A tryptophan stood out at the target site, its broad aromatic ring set in a loop with an arginine, an aspartate and a phenylalanine. The target was a putative gamma-glutamylcyclotransferase from a Gammaproteobacteria bacterium, and the binder was a 90-residue minibinder. All structures and binding outcomes came from computational prediction, and none was measured experimentally.

Target sequence: MLKRPSGIPGGLFRSGVRALFVYGTLLDPRVQQRITGRDFWAVPARLPGFVRYRVVGAAYPGIRPGVGAVVEGALLLSVGEAAFRSLDVYEGPLYRRERHNVQLPSGRMCRAFVYVVRSSRRHRLSLRD

Starting binder: MPLPLFPSGSGPDQEREYRDPLLMHPDLGIRSRRALAAFFVKHRGASPEQARRAARRLLRAARRLARRARRSGRGEEARRLERVVRDLER

A model of the two together, with the target as the first chain:
């Protein structure tokens, strides 16, 4: 009889992803409150492999893949499903919620959701601020 | 208007809201209540007094979460939270 795999995922977020990497307007706890009805504990974090852009005609940024680049931001913790539903509406059709590895100040990686500009909308990004 | 030091939401999941932050303490370099208070000053804009009060509240939450984990037979979680409690009692 083969032994069942015992690979229970370790770490803080094993029961589904409850963390969100933010890099723009959601860094402001008041925006978090307005959109989700609460704010969240935030810790500094970095997202490797992405480049930060301005969205044409908007005062808010977006990100897309970029080799060798990194986005500085924060990791919001204990983000629940109700909050993600409100955030999905707020981010709208320009963004998709993806799972990515985010680096903590210790250097350790953790899994988090990130809102990334949809590939069909890339033409709306500019490197100039 | 000052921003809240803790998330403003409350409810049946209040202690669960602090679980992930508490378990992340080693990755943030937080090994004492003083270090936790310094984190709040640096990253949440708290006054030193606000930060000390917040750190004490978080220690109380850590104690409750550790006891709950132990009573529920979640040994690994309980051990990790007990380590956090020891750190924050320093």
């Amino acid at each position: 009889m083969l032994k069942r795999p015992s690979g229970i995922p370790g770490g803080l977020f094993r029961s589904g992803v409850r963390a969100l990497f933010v890099y723009g307007t959601l860094l402001d706890p008041r925006v978090q409150q307005r959109i989700t009805g609460r704010d969240f504990w935030a810790v500094p974090a970095r997202l490797p492999g992405f480049v930060r852009y301005r969205v044409v005609g908007a005062a808010y940024p977006g990100i897309r893949p970029g080799v060798g680049a990194v986005v500085e931001g924060a990791l919001l913790l204990s983000v629940g499903e109700a909050a993600f539903r409100s955030l999905d509406v707020y981010e709208g059709p320009l963004y998709r919620r993806e799972r990515h590895n985010v680096q903590l100040p210790s250097g350790r990686m953790c899994r988090a959701f990130v809102y990334v500009v949809r590939s069909s909308r890339r033409h709306r990004l500019s490197l100039r601020d | 208007m000052p921003l809240p030091l803790f998330p403003s939401g409350s409810g049946p999941d209040q202690e669960r809201e602090y679980r992930d932050p508490l378990l992340m303490h080693p990755d943030l370099g937080i090994r004492s209540r003083r270090a936790l208070a310094a984190f709040f000053v640096k990253h949440r804009g708290a006054s030193p007094e606000q930060a000390r009060r917040a750190a004490r509240r978080l220690l109380r939450a850590a104690r409750r979460l550790a006891r709950r984990a132990r009573r529920s037979g979640r040994g690994e979680e309980a051990r990790r939270l007990e380590r956090v409690v020891r750190d924050l009692e320093r």

Each trial edited the parent sequence, meaning the best binder up to that point, and was compared with it. The starting binder had no reliably predicted position on the target, so no contacts could be assigned to it.

## Trial 1

The edits p.Tyr18Ile and p.Leu23Arg changed two residues of the binder's first helix, neither with known contacts. For this variant, the interface was predicted to be weaker. An aromatic ring had been removed and a positive charge added, but no dependable pose emerged to explain the result. The parent sequence was kept.

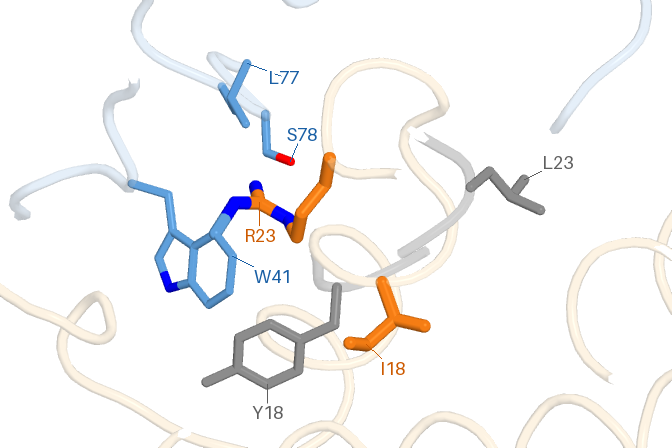
Edits p.Tyr18Ile and p.Leu23Arg near target Trp41, Leu77 and Ser78, with the old binder overlaid on the new pose (old side chains gray, new ones orange, target residues blue). In every panel, a dashed line is a polar contact in that particular model; the text counts only contacts that most of the models share.

## Trial 2

Here p.Asp20Ser removed a negative charge from the first helix and p.Leu23Arg added a positive one. With both in place, the binder was predicted to hold the target more loosely, and the pair was dropped. Placement remained uncertain, and neither edit could be blamed individually.

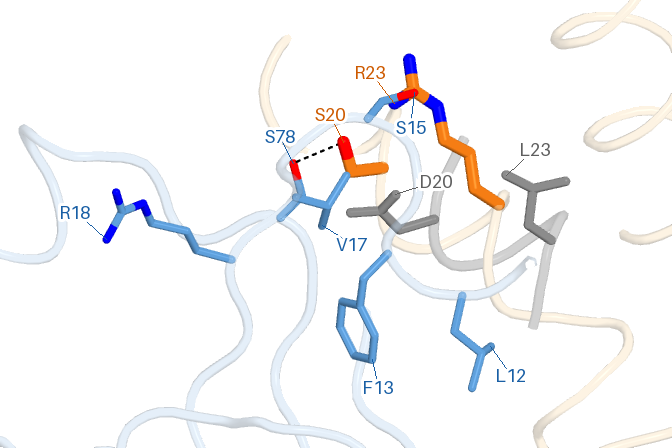
Edits p.Asp20Ser and p.Leu23Arg with target Val17, Arg18 and Ser78.

## Trial 3

The edit p.Asp27Glu lengthened an acidic side chain in the first helix, while p.Phe40Tyr added a hydroxyl to a ring in the second. The binder bearing them underperformed the parent sequence in the prediction and was discarded, again without interpretable contacts.

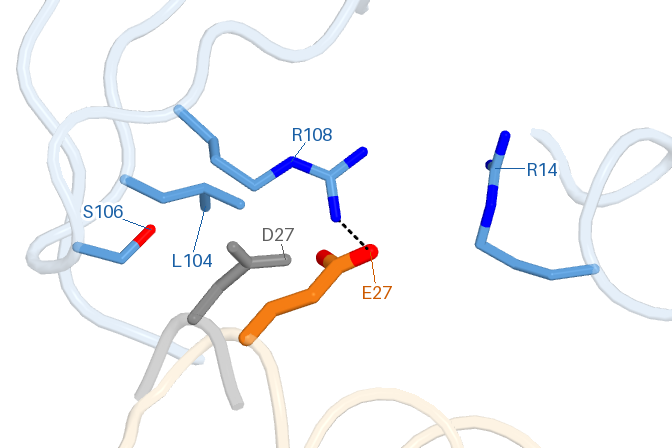
Edit p.Asp27Glu with target Leu104, Ser106 and Arg108.

## Trial 4

A single edit, p.Leu28Gln, made a hydrophobic position in the first helix polar. Its computed effect was to reduce binding, so binder Leu28 stayed. The model could place neither version with confidence.

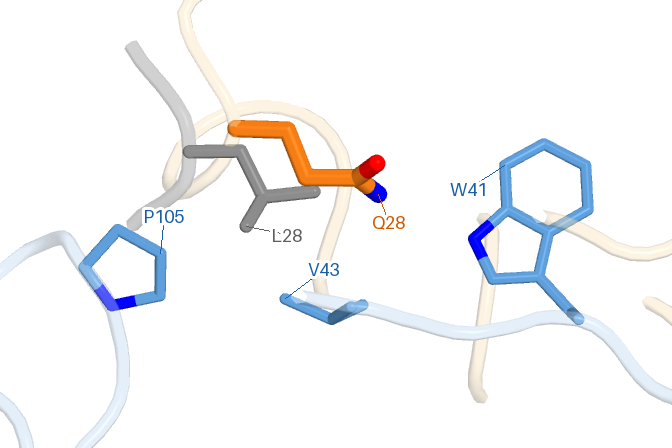
Edit p.Leu28Gln with target Trp41, Val43 and Pro105.

## Trial 5

This trial paired p.Asp27Glu with p.Leu58Val, which shortened a hydrophobic side chain in the third helix. By the model's reckoning, the variant was a weaker binder than the parent sequence. It lacked a reliable pose and was set aside.

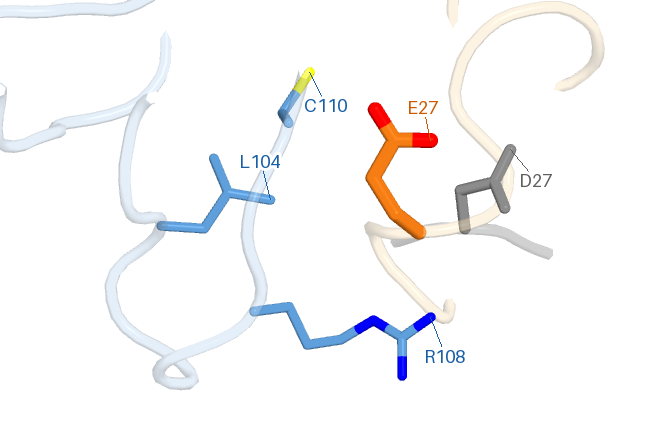
Edit p.Asp27Glu near target Leu104 and Arg108, with the old binder overlaid on the new pose.

## Trial 6

The edit p.Met24Phe put a rigid ring in the first helix, and p.Leu58Ala trimmed a third-helix side chain to a methyl group. Together they seemed to diminish predicted affinity and were not retained. No trustworthy contacts were available to suggest why.

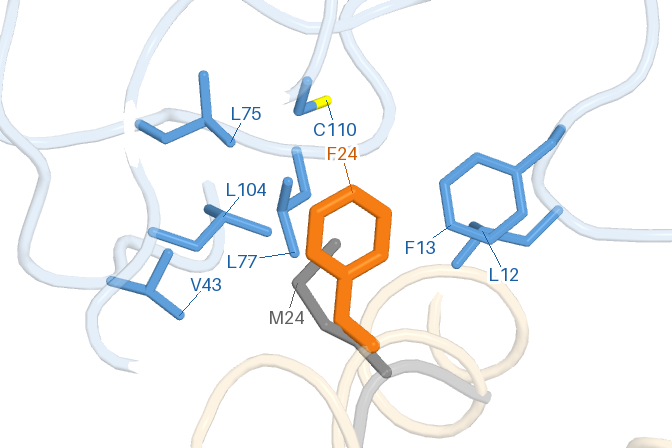
Edit p.Met24Phe with target Val43, Leu77 and Leu104.

## Trial 7

Two charged residues, in the first and second helices, became hydrophobic through p.Asp27Val and p.Arg44Met. The modelled interface bound worse, and the pose stayed unresolved. Both charges remained in the parent sequence.

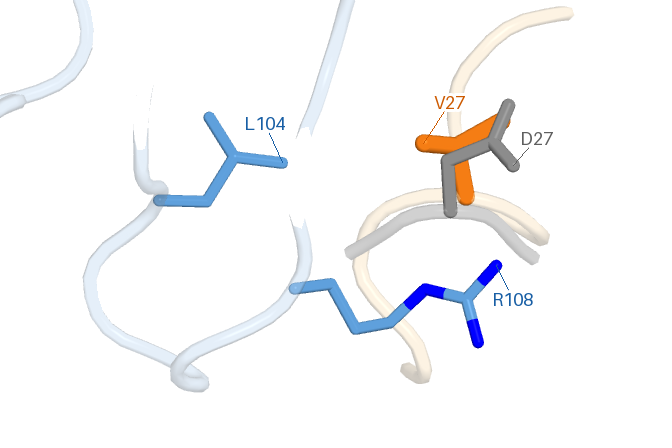
Edit p.Asp27Val near target Leu104 and Arg108, with the old binder overlaid on the new pose.

## Trial 8

The edit p.Glu17Leu replaced an acid in the first helix with a branched hydrocarbon. Once it was made, the binder was expected to bind more loosely, and the edit was rejected. Hydrophobicity at this position was not enough to establish a pose.

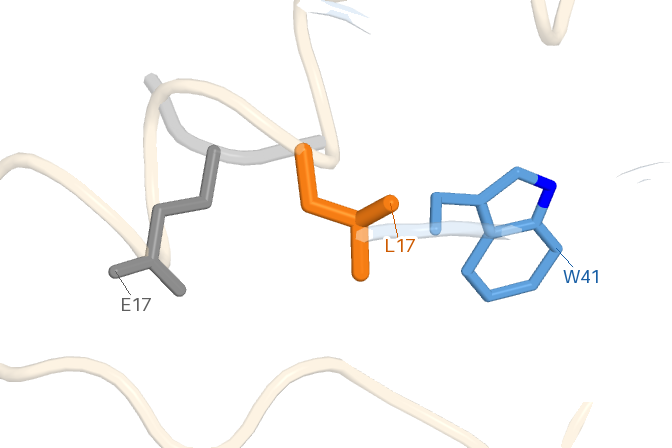
Edit p.Glu17Leu near target Trp41, with the old binder overlaid on the new pose.

## Trial 9

In the binder's N-terminal loop, p.Pro7Val released the backbone constraint of a proline. This binder fell short of the parent sequence in the prediction and was dropped. Its position on the target was too uncertain to offer a reason.

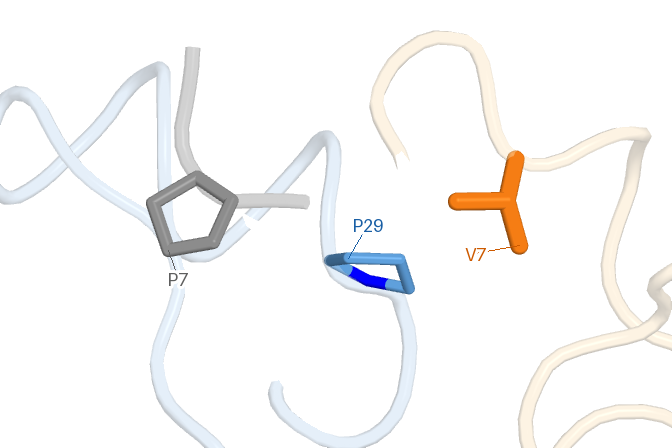
Edit p.Pro7Val near target Pro29, with the old binder overlaid on the new pose.

## Trial 10

The same proline received an aromatic replacement in p.Pro7Phe. The predicted effect was a reduction in binding, with no settled pose to account for it. Binder Pro7 was retained.

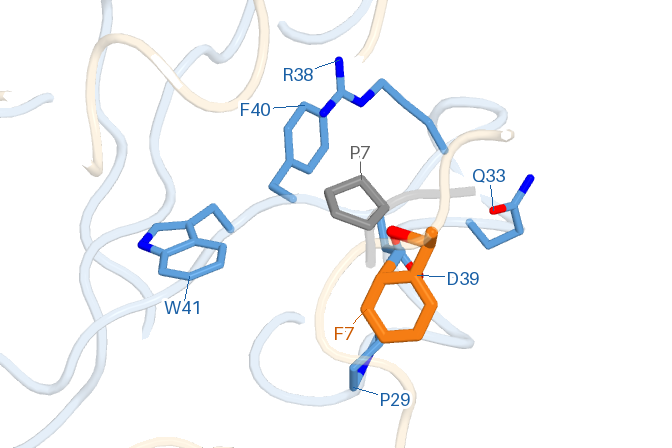
Edit p.Pro7Phe with target Asp39, Phe40 and Trp41.

## Trial 11

The edits p.Glu17Met and p.Pro21Phe altered two residues about one turn apart in the first helix, neither with known contacts. By the model's reckoning, the variant was a far stronger binder, and it became the parent sequence.

The binder now had a defined pose. Its Met17 lay against target Arg38 and Phe40 and formed a backbone hydrogen bond to target Trp41. Its Phe21 rested on target Trp41, Val43 and Leu77. The two side chains plausibly formed a continuous nonpolar face against this patch, and removing a proline may also have steadied the helix. Neither edit was tested alone, so the gain belonged to the pair. The earlier result with leucine at position 17 could have reflected either its branched shape or the absence of binder Phe21.

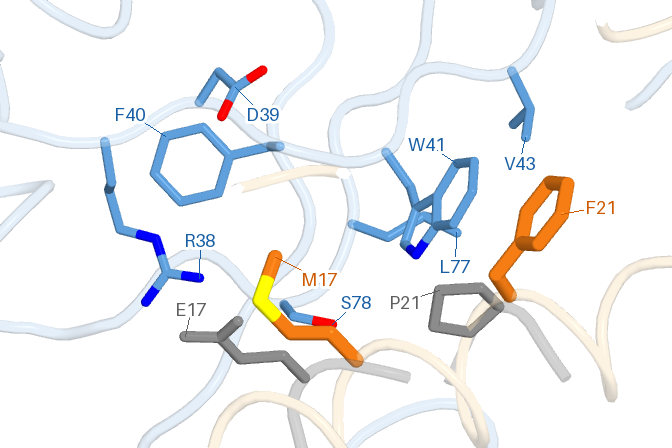
Edits p.Glu17Met and p.Pro21Phe with target Arg38, Phe40, Trp41, Val43 and Leu77.

## Trial 12

The edit p.Arg16Glu reversed the charge of a first-helix residue that had leaned on target Val17. It seemed to enhance predicted affinity greatly and was carried into the parent sequence.

Binder Glu16 formed a salt bridge with target Arg18, probably turning an unfavorable pairing of positive charges into an attraction. The N-terminal loop also gained hydrogen bonds: binder Ser8 and Ser10 paired backbone to backbone with target Asp39 and Gly37, respectively, and Ser10 made a backbone hydrogen bond to target Arg38. These gains apparently outweighed the loss of binder Asp13's salt bridge with target Arg38 and binder Met24's contact with target Leu12.

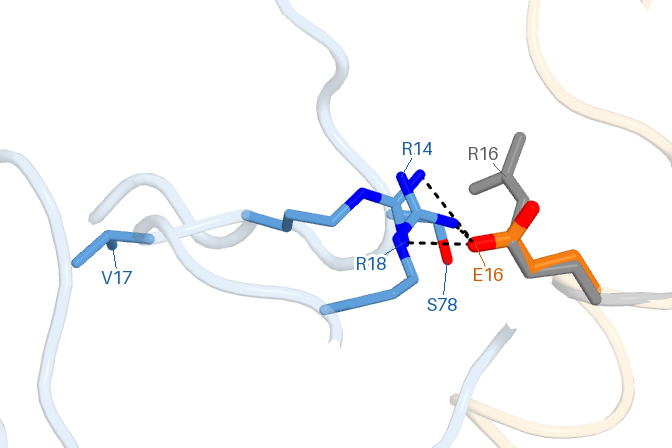
Edit p.Arg16Glu with target Val17, Arg18 and Ser78.

## Trial 13

The edit p.Leu28Phe enlarged a first-helix residue that had sat against target Val43 and Pro105. The interface was predicted to bind far worse, and leucine was kept.

Binder Phe28 touched target Val43 but no longer Pro105. Although binder Met17 gained packing on target Trp41 and binder Phe39 on target Val43, the loop bonds acquired in trial 12 disappeared. The ring probably fitted this spot less well than leucine. Glutamine had also fared worse, before a pose existed, consistent with a preference for a medium-sized hydrophobic residue.

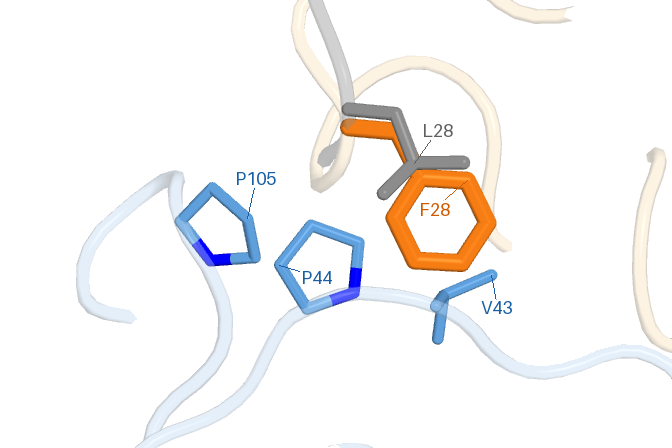
Edit p.Leu28Phe with target Val43, Pro44 and Pro105.

## Trial 14

The edit p.Asp27Asn neutralized a first-helix residue while preserving its size. Binder Asp27 had contacted target Leu104, Ser106 and Arg108, hydrogen bonding to Ser106 (including backbone to backbone) and forming a salt bridge with Arg108. With the edit, the binder was predicted to hold the target much more loosely, so the parent sequence stood.

The pose shifted. Binder Asn27 touched target Phe13 and Arg108 and kept a backbone hydrogen bond to target Ser106, but the salt bridge was gone, as were the loop bonds from trial 12. A short, charged side chain likely anchored this end of the helix. The earlier glutamate and valine variants fitted that reading, although each carried a second edit and lacked a reliable pose.

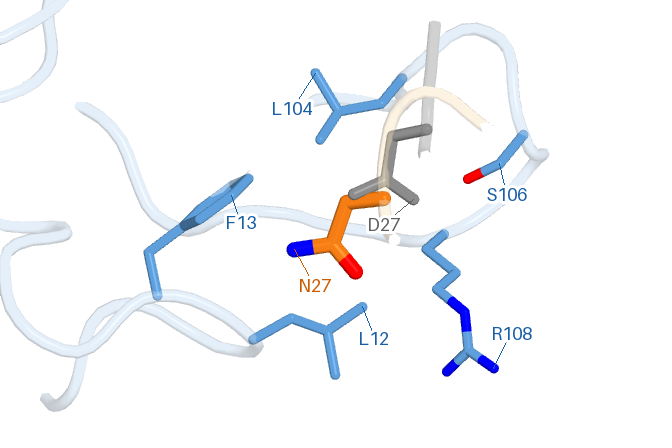
Edit p.Asp27Asn with target Phe13, Ser106 and Arg108.

## Trial 15

The edit p.Glu16Phe placed an aromatic ring where the binder had formed a salt bridge with target Arg18. This binder greatly underperformed the parent sequence in the prediction and was discarded.

Binder Phe16 only grazed target Ser78. The loop bonds from trial 12 were lost, while binder Asp13 regained its salt bridge with target Arg38. Since both arginine and phenylalanine did much worse than glutamate, negative charge appeared to be what position 16 needed.

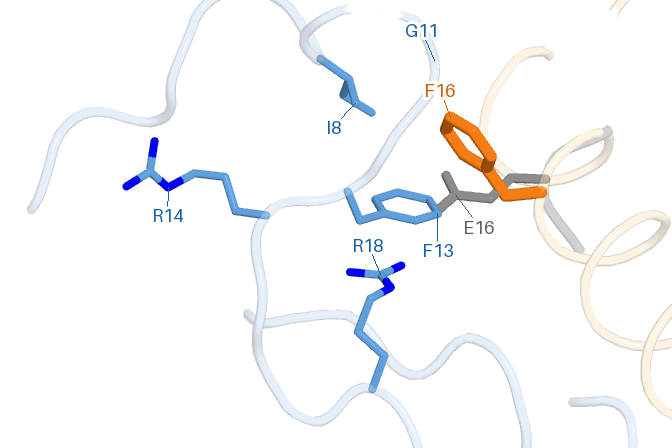
Edit p.Glu16Phe with target Phe13, Arg14 and Arg18.

## Trial 16

This trial combined p.Pro12Gln in the N-terminal loop with p.Asp20Ile in the first helix. Binder Pro12 had rested on target Arg38, while binder Asp20 had formed a salt bridge with target Arg18 and a hydrogen bond to target Ser78. The computed effect was a large reduction in binding, and neither edit was kept.

In the shifted pose, binder Gln12 made no lasting contact, and binder Ile20 lay against target Leu77 and Ser78. The loop bonds from trial 12 were again absent. The new packing probably could not replace the aspartate's polar interactions, but loss of the proline may have contributed as much.

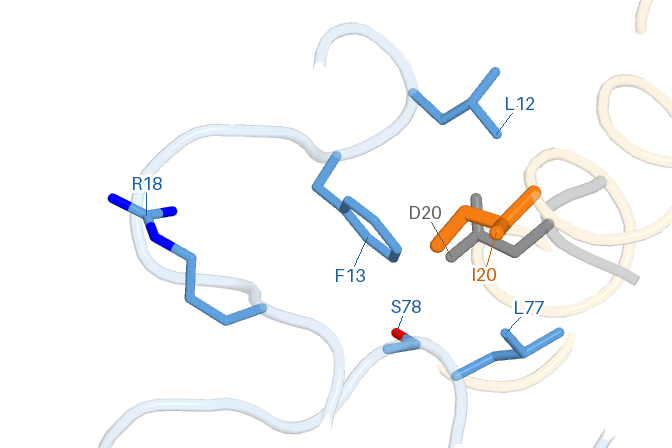
Edit p.Asp20Ile with target Arg18, Leu77 and Ser78.

## Trial 17

The edit p.Pro7Gln replaced a loop residue that had nestled against target Asp39, Phe40 and Trp41. The model judged the variant a far weaker binder, and the parent sequence was unchanged.

Binder Gln7 hydrogen bonded to the backbone of target Asp39, but the proline's packing was lost, along with the backbone pairing of binder Ser8 and Ser10. Proline likely both fitted the surface and held the loop in shape. Valine and phenylalanine had also been unfavorable here in the starting binder.

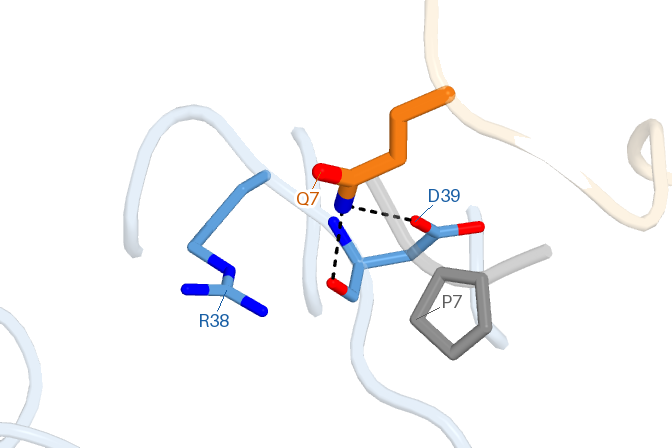
Edit p.Pro7Gln near target Arg38 and Asp39, with the old binder overlaid on the new pose.

## Trial 18

The edits p.Gly9Ala and p.Phe39His changed the N-terminal loop and second helix. Binder Gly9 had made a backbone hydrogen bond to target Arg38, and binder Phe39 had lightly brushed target Ala42, Val43 and Pro44. The pair seemed to diminish predicted affinity and was not adopted.

The pose moved, leaving binder Ala9 in marginal contact with target Arg38 and binder His39 without a consistent partner. The loop bonds from trial 12 were lost. Alanine may have restricted a backbone shape open to glycine, though its effect could not be separated from that of the histidine.

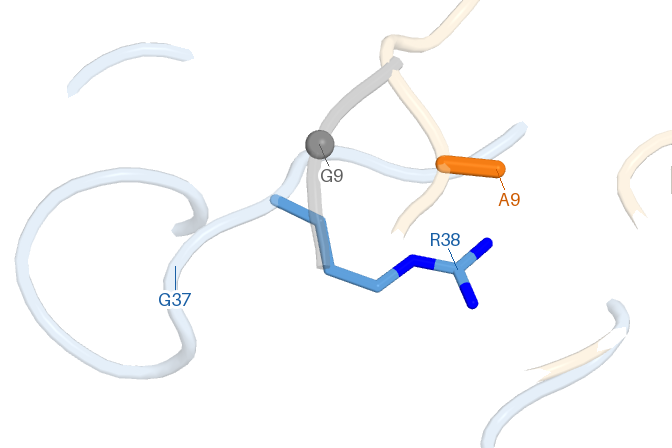
Edit p.Gly9Ala with target Gly37 and Arg38.

## Final design

The best design came from trial 12 and carried p.Arg16Glu, p.Glu17Met and p.Pro21Phe. It was predicted to bind far better than the starting binder, with a confidently modelled interface.

Final binder: MPLPLFPSGSGPDQEEMYRDFLLMHPDLGIRSRRALAAFFVKHRGASPEQARRAARRLLRAARRLARRARRSGRGEEARRLERVVRDLER

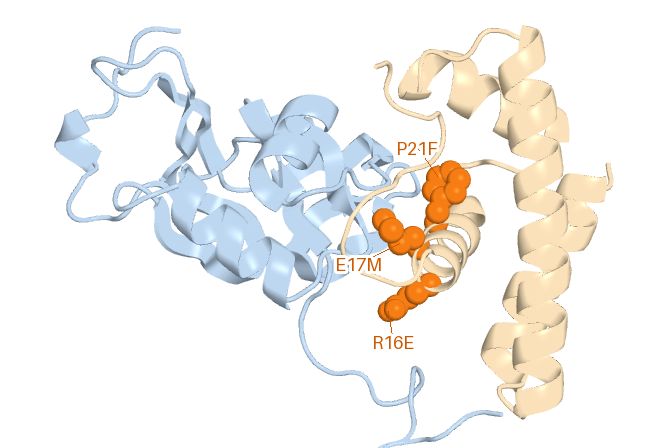
The whole final complex, with the target pale blue, the binder pale orange and side chains that differ from the start as orange spheres.

## What the predictions favored

The predictions favored a hydrophobic center built around target Trp41. Binder Met17 and Phe21, introduced together, covered target Arg38, Phe40, Trp41, Val43 and Leu77, while binder Phe6, Pro7, Tyr18, Phe40 and Leu58 also packed against the tryptophan. Binder Met24 and Leu28 extended the nonpolar surface toward target Leu104 and Pro105, with leucine preferred over a larger or polar residue at position 28.

Around this center, they favored acids facing the target's arginines: binder Glu16 and, on less direct evidence, Asp20 at target Arg18, and binder Asp27 at target Arg108 and Ser106. Binder Arg44 paired with target Asp39. Binder Arg19 remained close to the like charge of target Arg18, a possible liability that was never tested.

Finally, they favored an N-terminal loop with proline at position 7, and perhaps Gly9 and Pro12, presenting its backbone to target Gly37, Arg38 and Asp39. That pairing was lost in every later variant, even when the edit lay far along the chain. The changes to avoid were replacing binder Pro7, enlarging binder Leu28, and removing the negative charge at binder position 16 or 27.